Changing a minibinder against the CdiI immunity protein domain-containing protein from Bacillales

Target sequence: MYNSYDYLEELEDFLGGTFHQDIGSPEQALNEFINEVSKECLLSTIKDCEKFLNSNLTKQEKESFIQNNAEVYFPAIELTPLQWLNKLVQQMKEAVKTK

Starting binder: LETVTVVIGPDRRSFEVTVRNDSDRDYRFVVRSLVFLRDGDEKLSGYGGVIKAGETATVVFRVDIGPDERIAKVRVEVRPKPLN

This is the structural model for those sequences.
């Protein structure tokens, strides 16, 4: 039976694995991820992000989750963690069209 | 993929994880580390990359903790992911 929490583990892997302490920038890191994965994996990542964003977690819980898993300094990019993740999803959706 | 070693640095403010790909395939990998601090707090740390067949990679985690905080122990999971 599919565990409804399995997507959170996948989302943790995406955030922590992609946006780690040694990246050049979040934008560069996302582009590398998009290039390294299959279309199916990119679609799955989008689904996991959307399920998280649409979940019944509070805004504070969602922002803490993002902040705890991604090595991104949000004041420098002038986005909240939630705004940033939504932006990532739109970027990935655009990229998947040409994969 | 397997974790070969986990070594906490002498200042207990960093640690390194060595991962070996002893298979005949290239993988993306994700290292997830749960860091336990001496005061009882915990921090999650992640890292990802590509590890080629037969390659060994070492990842150094510099933990963002206060000047008086020290690592007590770490738990590490290495997860293989498909490479396109």

All structures and binding outcomes here are computational estimates, not measurements.

1. What does Y47F/G48P do to the starting binder? Prediction: It is expected to reduce affinity greatly. Binder Y47 and G48, on strand 4, originally form backbone hydrogen bonds with target G16 and G17, and Y47 also bonds to target D22. These bonds disappear and the binder shifts. Phenylalanine lacks tyrosine's hydroxyl and proline lacks a backbone NH, so either change could be responsible.

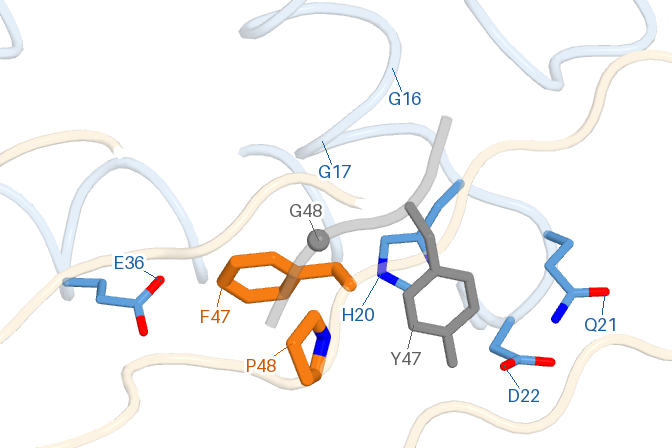
Y47F/G48P near target G16, G17 and D22, with old side chains gray, new ones orange and target residues blue. Dashes in these pictures mark polar contacts in a single prediction; the description keeps to bonds found in a majority of the models.

2. How does Y47L/G48V fare at the same positions? Prediction: This is a much poorer predicted binder than the start. L47 only grazes target G17 and H20, V48 makes no lasting contact, and the binder shifts again. The backbone bonds vanish even without proline, suggesting that side-chain shape matters along this strand.

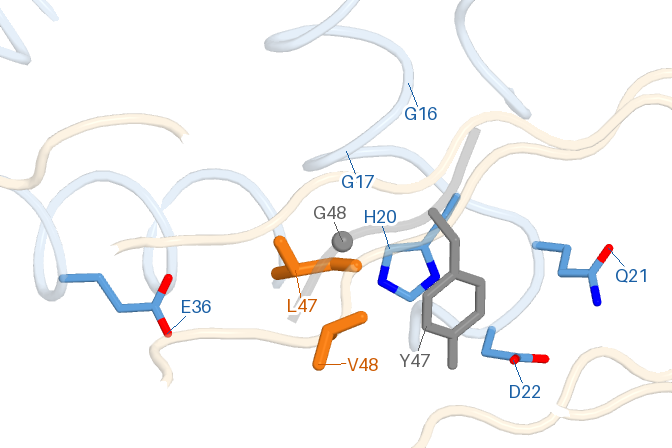
Y47L/G48V beside target G16, G17 and H20.

3. What follows from G48S/G49V on strand 4? Prediction: Predicted binding is improved, and this becomes the current lead. S48 keeps the backbone bond to target G17, gives up the one to H20, and now sits against G17 with its hydroxyl bonded to that residue's backbone. A small polar group seems to suit this close approach. V49 has no persistent target contact but may stabilize the strand, so the credit cannot be divided.

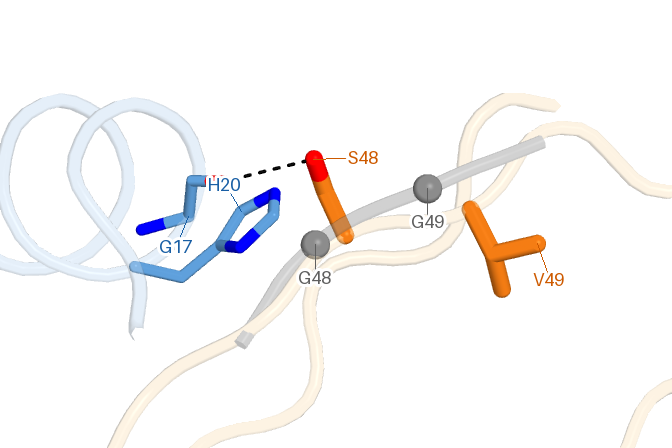
G48S/G49V with target G17 and H20.

4. How does G46A/Y47F compare with the current lead? Prediction: Predicted binding is sharply reduced. A46 rests against target G16, which glycine only brushed. F47, however, retains just the contact with target H20, losing tyrosine's hydrogen bonds to G16 and D22. The added methyl group may be poor compensation, or may itself displace strand 4.

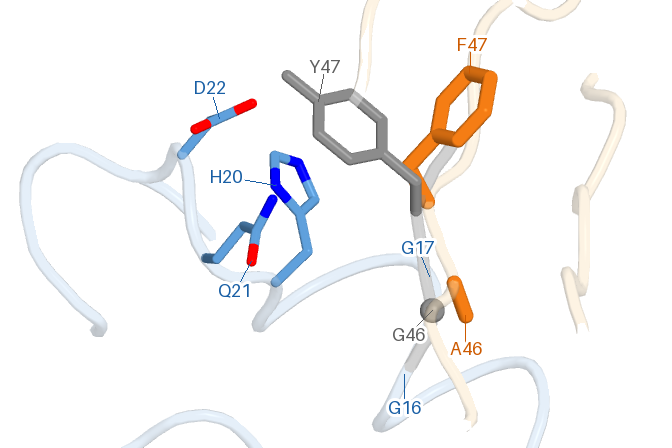
G46A/Y47F near target G16, H20 and D22.

5. What happens with Y47F/V60E? Prediction: A large drop in affinity is expected. In the current lead, Y47 bonds to target G16 and D22, while the backbone of V60, on strand 5, bonds to target Q21. The variant cannot be placed reliably. Removing a hydroxyl and adding negative charge in the neighbourhood of target D22 are both plausible causes.

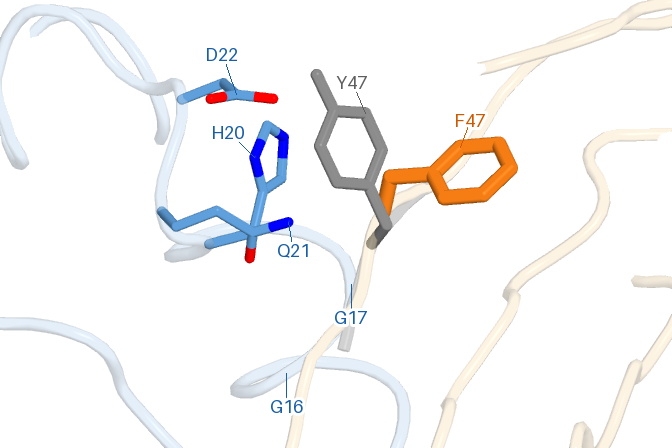
Y47F alongside target G16, Q21 and D22.

6. What is the effect of R32A/E77H, on strands 3 and 6? Prediction: The variant is a far poorer predicted binder. Its position on the target is uncertain, but alanine cannot replace the salt bridges from R32 to target E9, E12 and D13. Histidine might ease the repulsion between binder E77 and target E9, yet any such relief appears insufficient.

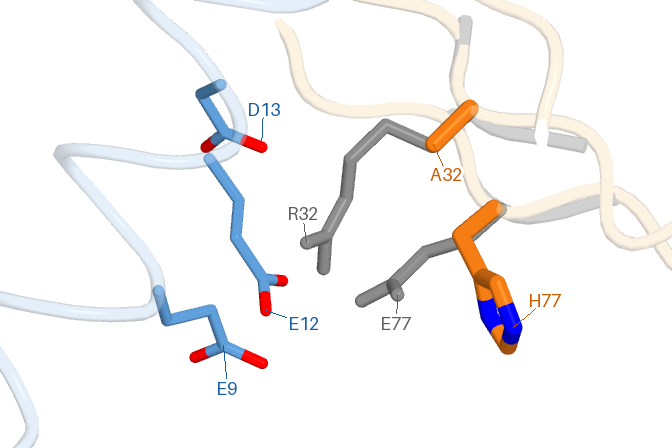
R32A/E77H overlaid on the current lead's pose, with target E9, E12 and D13.

7. How does the binder respond to Y47F/K81L? Prediction: Predicted binding is greatly reduced. F47 again contacts only target H20. On strand 6, K81 had formed salt bridges with target E10 and D13, whereas leucine lies against target V37 and C41. The new hydrophobic contact apparently does not repay the polar interactions lost at the two sites.

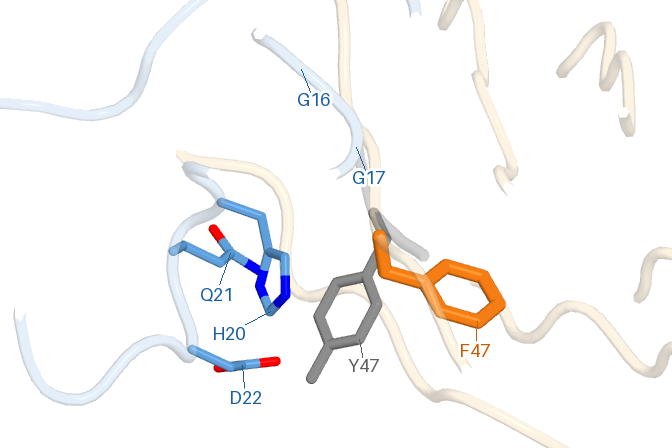
Y47F with target H20, Q21 and D22.

8. What does L44I/R62W do? Prediction: It is expected to reduce affinity substantially. On strand 4, I44 skims target N68 and N69 much as leucine did. On strand 5, W62 keeps a backbone bond to target Q21 but loses arginine's salt bridge to D22. The missing charge is the more visible explanation, although isoleucine's different branching may also matter.

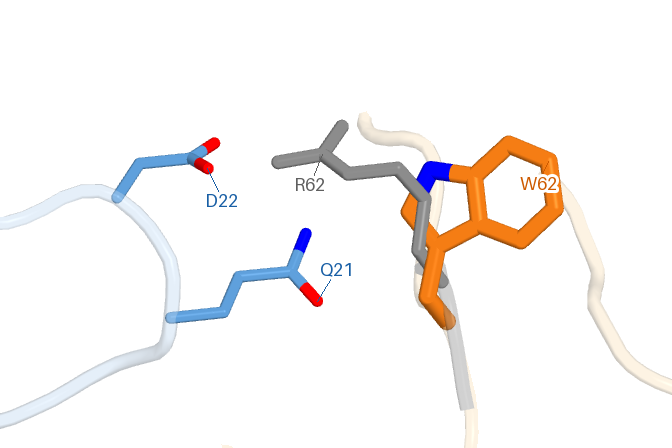
R62W next to target Q21 and D22.

9. How does V30S/R79K fare? Prediction: This is a much poorer predicted binder. Binder V30, on strand 3, had touched target D13, while R79, on strand 6, formed salt bridges with target E9, E10 and D13. No dependable arrangement emerges for the variant. Lysine preserves the charge but may not span those acids as arginine's broad tip does, and serine gives up valine's hydrophobic bulk.

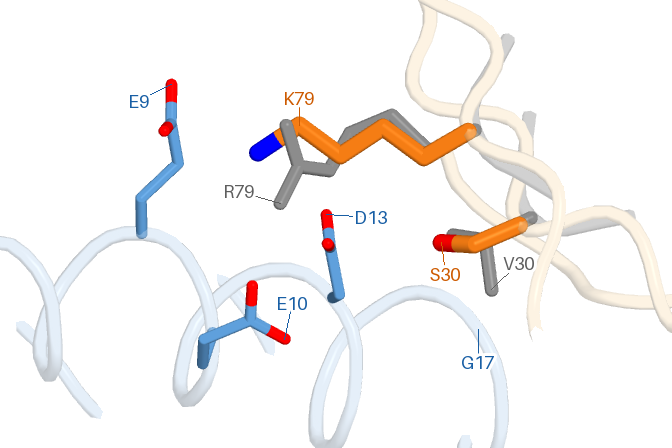
V30S/R79K superimposed on the current lead's pose, near target E9, E10 and D13.

10. What comes of L44I/L83A? Prediction: Predicted binding falls steeply. Beforehand, L44 only brushes target N68 and N69, and L83, in the terminal loop, only brushes target E36 and S38. The variant's placement is unresolved, and such light contacts do not explain so large a loss.

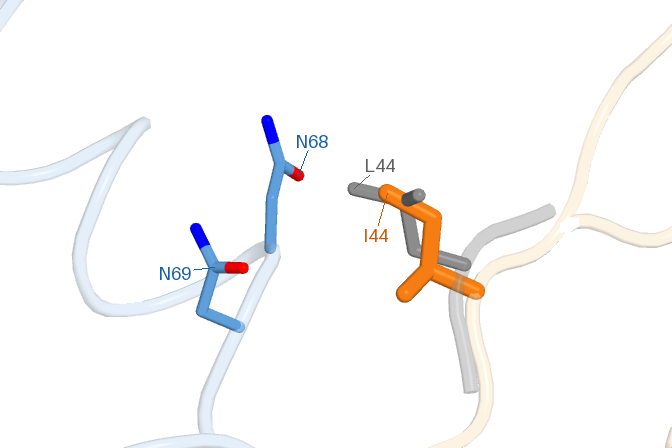
L44I laid onto the current lead's pose beside target N68 and N69.

11. What happens with S48L/K81I? Prediction: Affinity is expected to be far lower. The model gives no trustworthy bound arrangement. Leucine lacks the hydroxyl that linked S48 to target G17 and may be too large there, while isoleucine cannot reproduce the salt bridges from K81 to target E10 and D13.

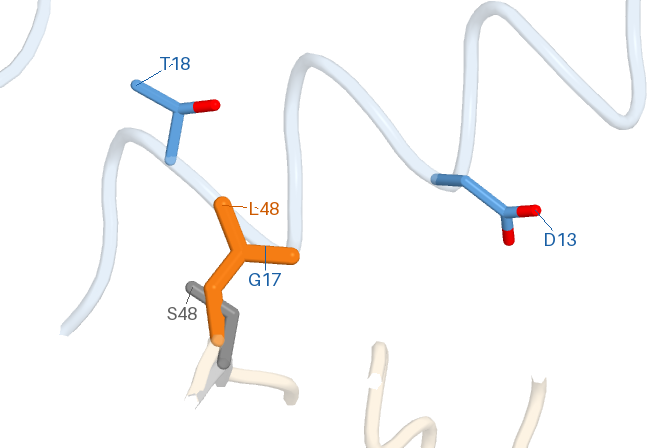
S48L overlaid on the current lead's pose, with target D13, G17 and T18.

12. How does R32A/R62I compare? Prediction: It makes a far poorer predicted binder. R32 had paired with target E9, E12 and D13, and R62 with target D22. Both replacements are uncharged, and the variant has no reliable placement, plausibly because attraction to separate acidic patches is removed at once.

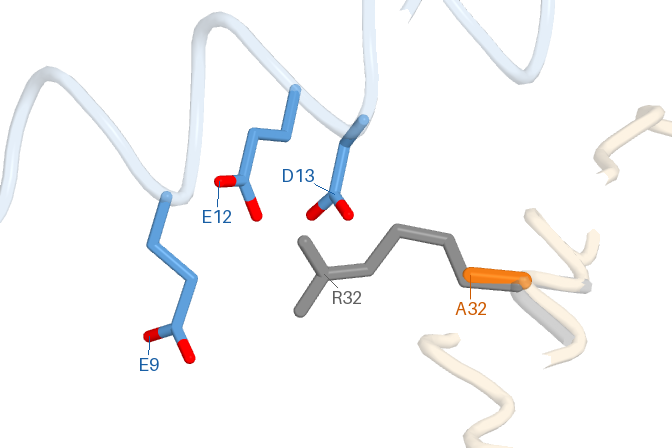
R32A superimposed on the current lead's pose, facing target E9, E12 and D13.

13. What is the effect of R28Y/F61R, on strands 3 and 5? Prediction: The pair is expected to enhance affinity and is carried forward. R28 had bonded to target T18 and paired with E36; Y28 instead lies against target F33, E36 and V37, a partly hydrophobic surface suited to a ring. Where F61 hardly reached target Q21, R61 contacts it and forms a salt bridge with D22. Either change may drive the gain, which comes even though binder Y47 loses its bonds to target G16 and D22.

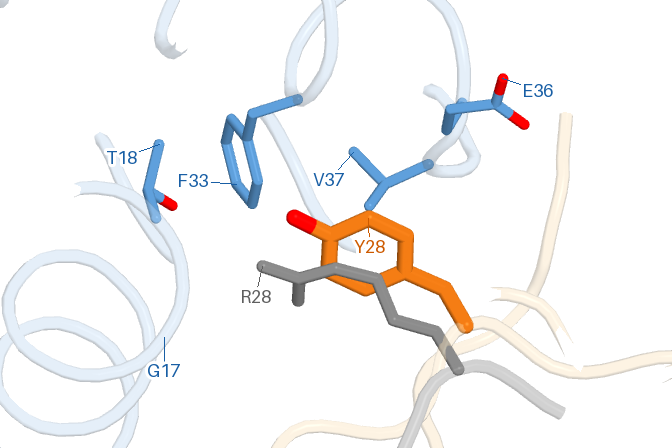
R28Y among target T18, F33, E36 and V37.

14. What does R61Q/R62K do to the current lead? Prediction: Predicted binding is strongly reduced. Q61 loses the salt bridge to target D22, K62 loses the backbone bond to target Q21, and both merely graze Q21. Keeping a positive charge as lysine appears insufficient to hold this part of strand 5 against the target loop.

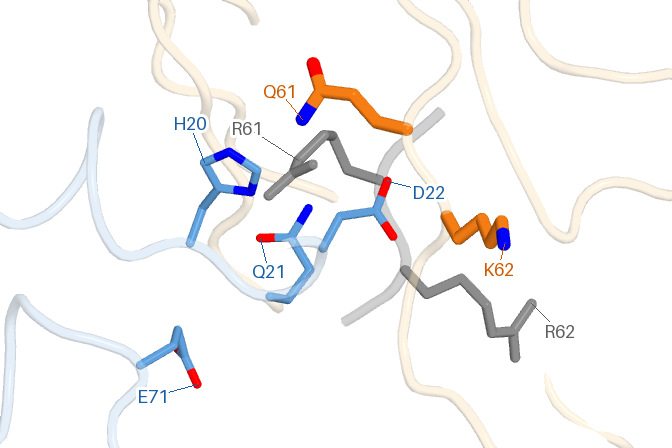
R61Q/R62K near target Q21 and D22.

15. What follows from R32N/E42L? Prediction: A much poorer predicted binder results. R32 had formed salt bridges with target E12 and D13, whereas E42, on strand 4, scarcely met target Y2. The variant cannot be positioned with confidence. Exchanging arginine for short, neutral asparagine is the likelier cause, though it is not tested alone.

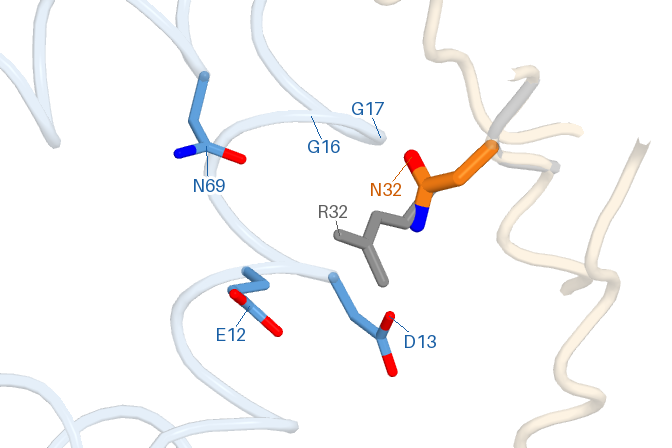
R32N laid onto the current lead's pose beside target E12 and D13.

16. How does L1M/E77K fare? Prediction: This is a better predicted binder and becomes the current lead. E77 had no stable target contact, but K77 forms a salt bridge with target E9, and nearby binder R79 gains one with target E10. Neither residue at binder position 1 engages the target, so the charge reversal on strand 6 is the more plausible contributor, although the changes are not separated.

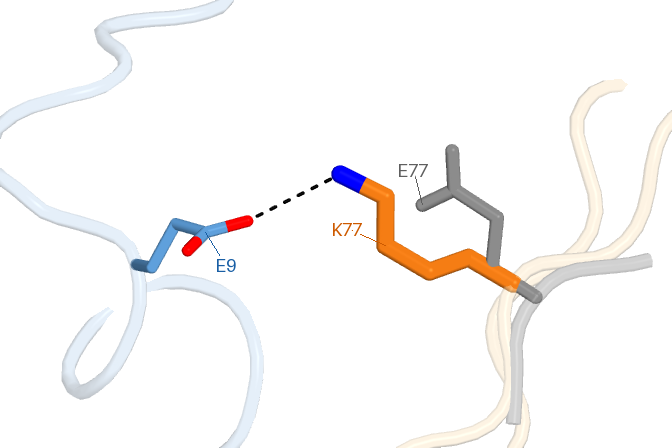
E77K with target E9.

17. What happens with R62Y/N84I? Prediction: Predicted binding is reduced. Y62 preserves the backbone bond to target Q21 but loses arginine's close fit against it and the salt bridge to D22. At the binder's C-terminus, I84 loses the backbone bond to target E36 and only skims E36, V37 and S38. Either loss could contribute.

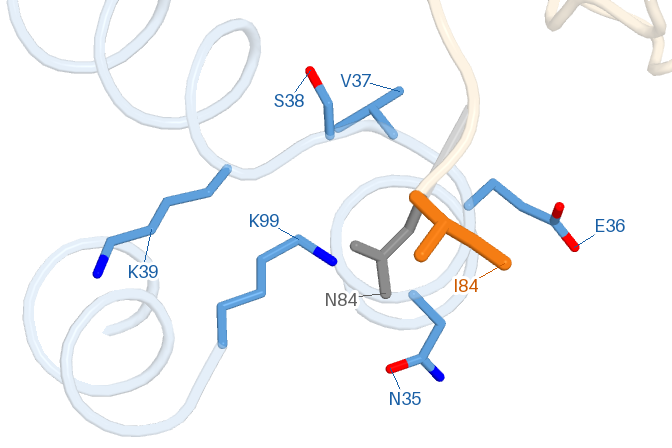
N84I beside target E36, V37 and S38.

18. What does Y28W/N84Q do? Prediction: Predicted binding is essentially unchanged, so the current lead stays. W28 keeps tyrosine's contacts with target F33, E36 and V37 and also reaches E32. Q84 retains the backbone bond to target E36 and adds a hydrogen bond to K99. Both sites seem to accommodate larger, similar side chains, but the extra contacts bring no clear benefit.

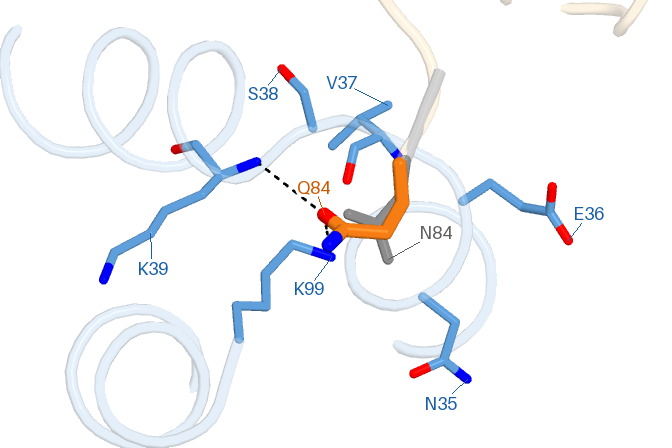
N84Q near target E36 and K99.

19. How does R32M/L44G compare? Prediction: It is expected to reduce affinity. M32 lies against target D13 and G16 but cannot form arginine's salt bridges with E12 and D13. G44 loses the contacts that leucine now makes with target Y2, N68 and N69. Lost charge pairing and lost surface contact may both play a part.

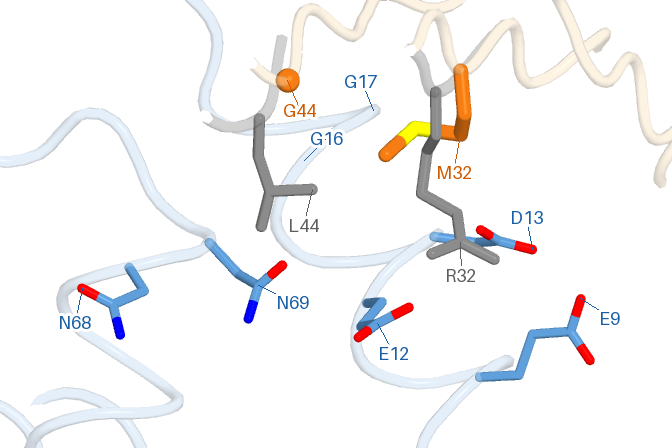
R32M/L44G with target E12, D13, G16, N68 and N69.

The best design overall comes from trial 16 and carries L1M/R28Y/G48S/G49V/F61R/E77K. It is a far better predicted binder than the start, with a confidently modelled interface.

Final binder: METVTVVIGPDRRSFEVTVRNDSDRDYYFVVRSLVFLRDGDEKLSGYSVVIKAGETATVVRRVDIGPDERIAKVRVKVRPKPLN

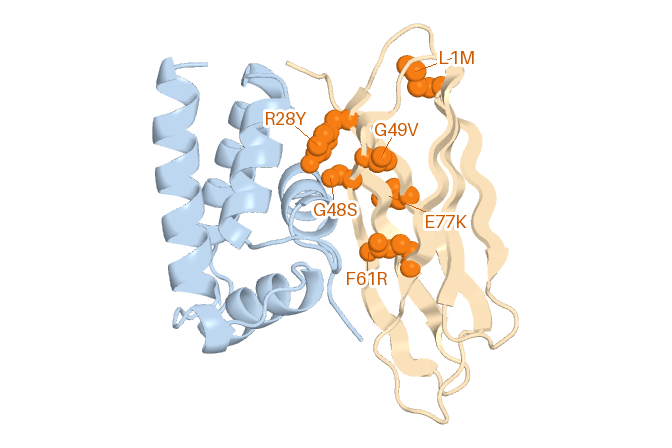
The whole final complex, with the target pale blue, the binder pale orange and side chains that differ from the start as orange spheres.

For this target, the predictions favor positive side chains facing its acidic patches. Binder R32, K77, R79 and K81 meet the helical stretch bearing target E9, E10, E12 and D13, while binder R61 and R62 engage target Q21 and D22. Because the changes come in pairs, preferences at single positions remain inferences.

On binder strand 4, the predictions favor a small residue at 48 that keeps the backbone bond to target G17, with serine adding its hydroxyl. They also favor leucine at 44, against target Y2, N68 and N69, and tyrosine at 47, against target H20, although the final contacts do not explain why tyrosine would outperform phenylalanine. An aromatic residue at binder position 28 suits target F33 and V37, and asparagine or glutamine at 84 preserves the backbone bond to target E36.

The predictions argue against neutralizing the binder's interface arginines or K81, assuming that lysine can stand in for arginine, replacing Y47 or L44, or putting proline, valine or leucine at position 48.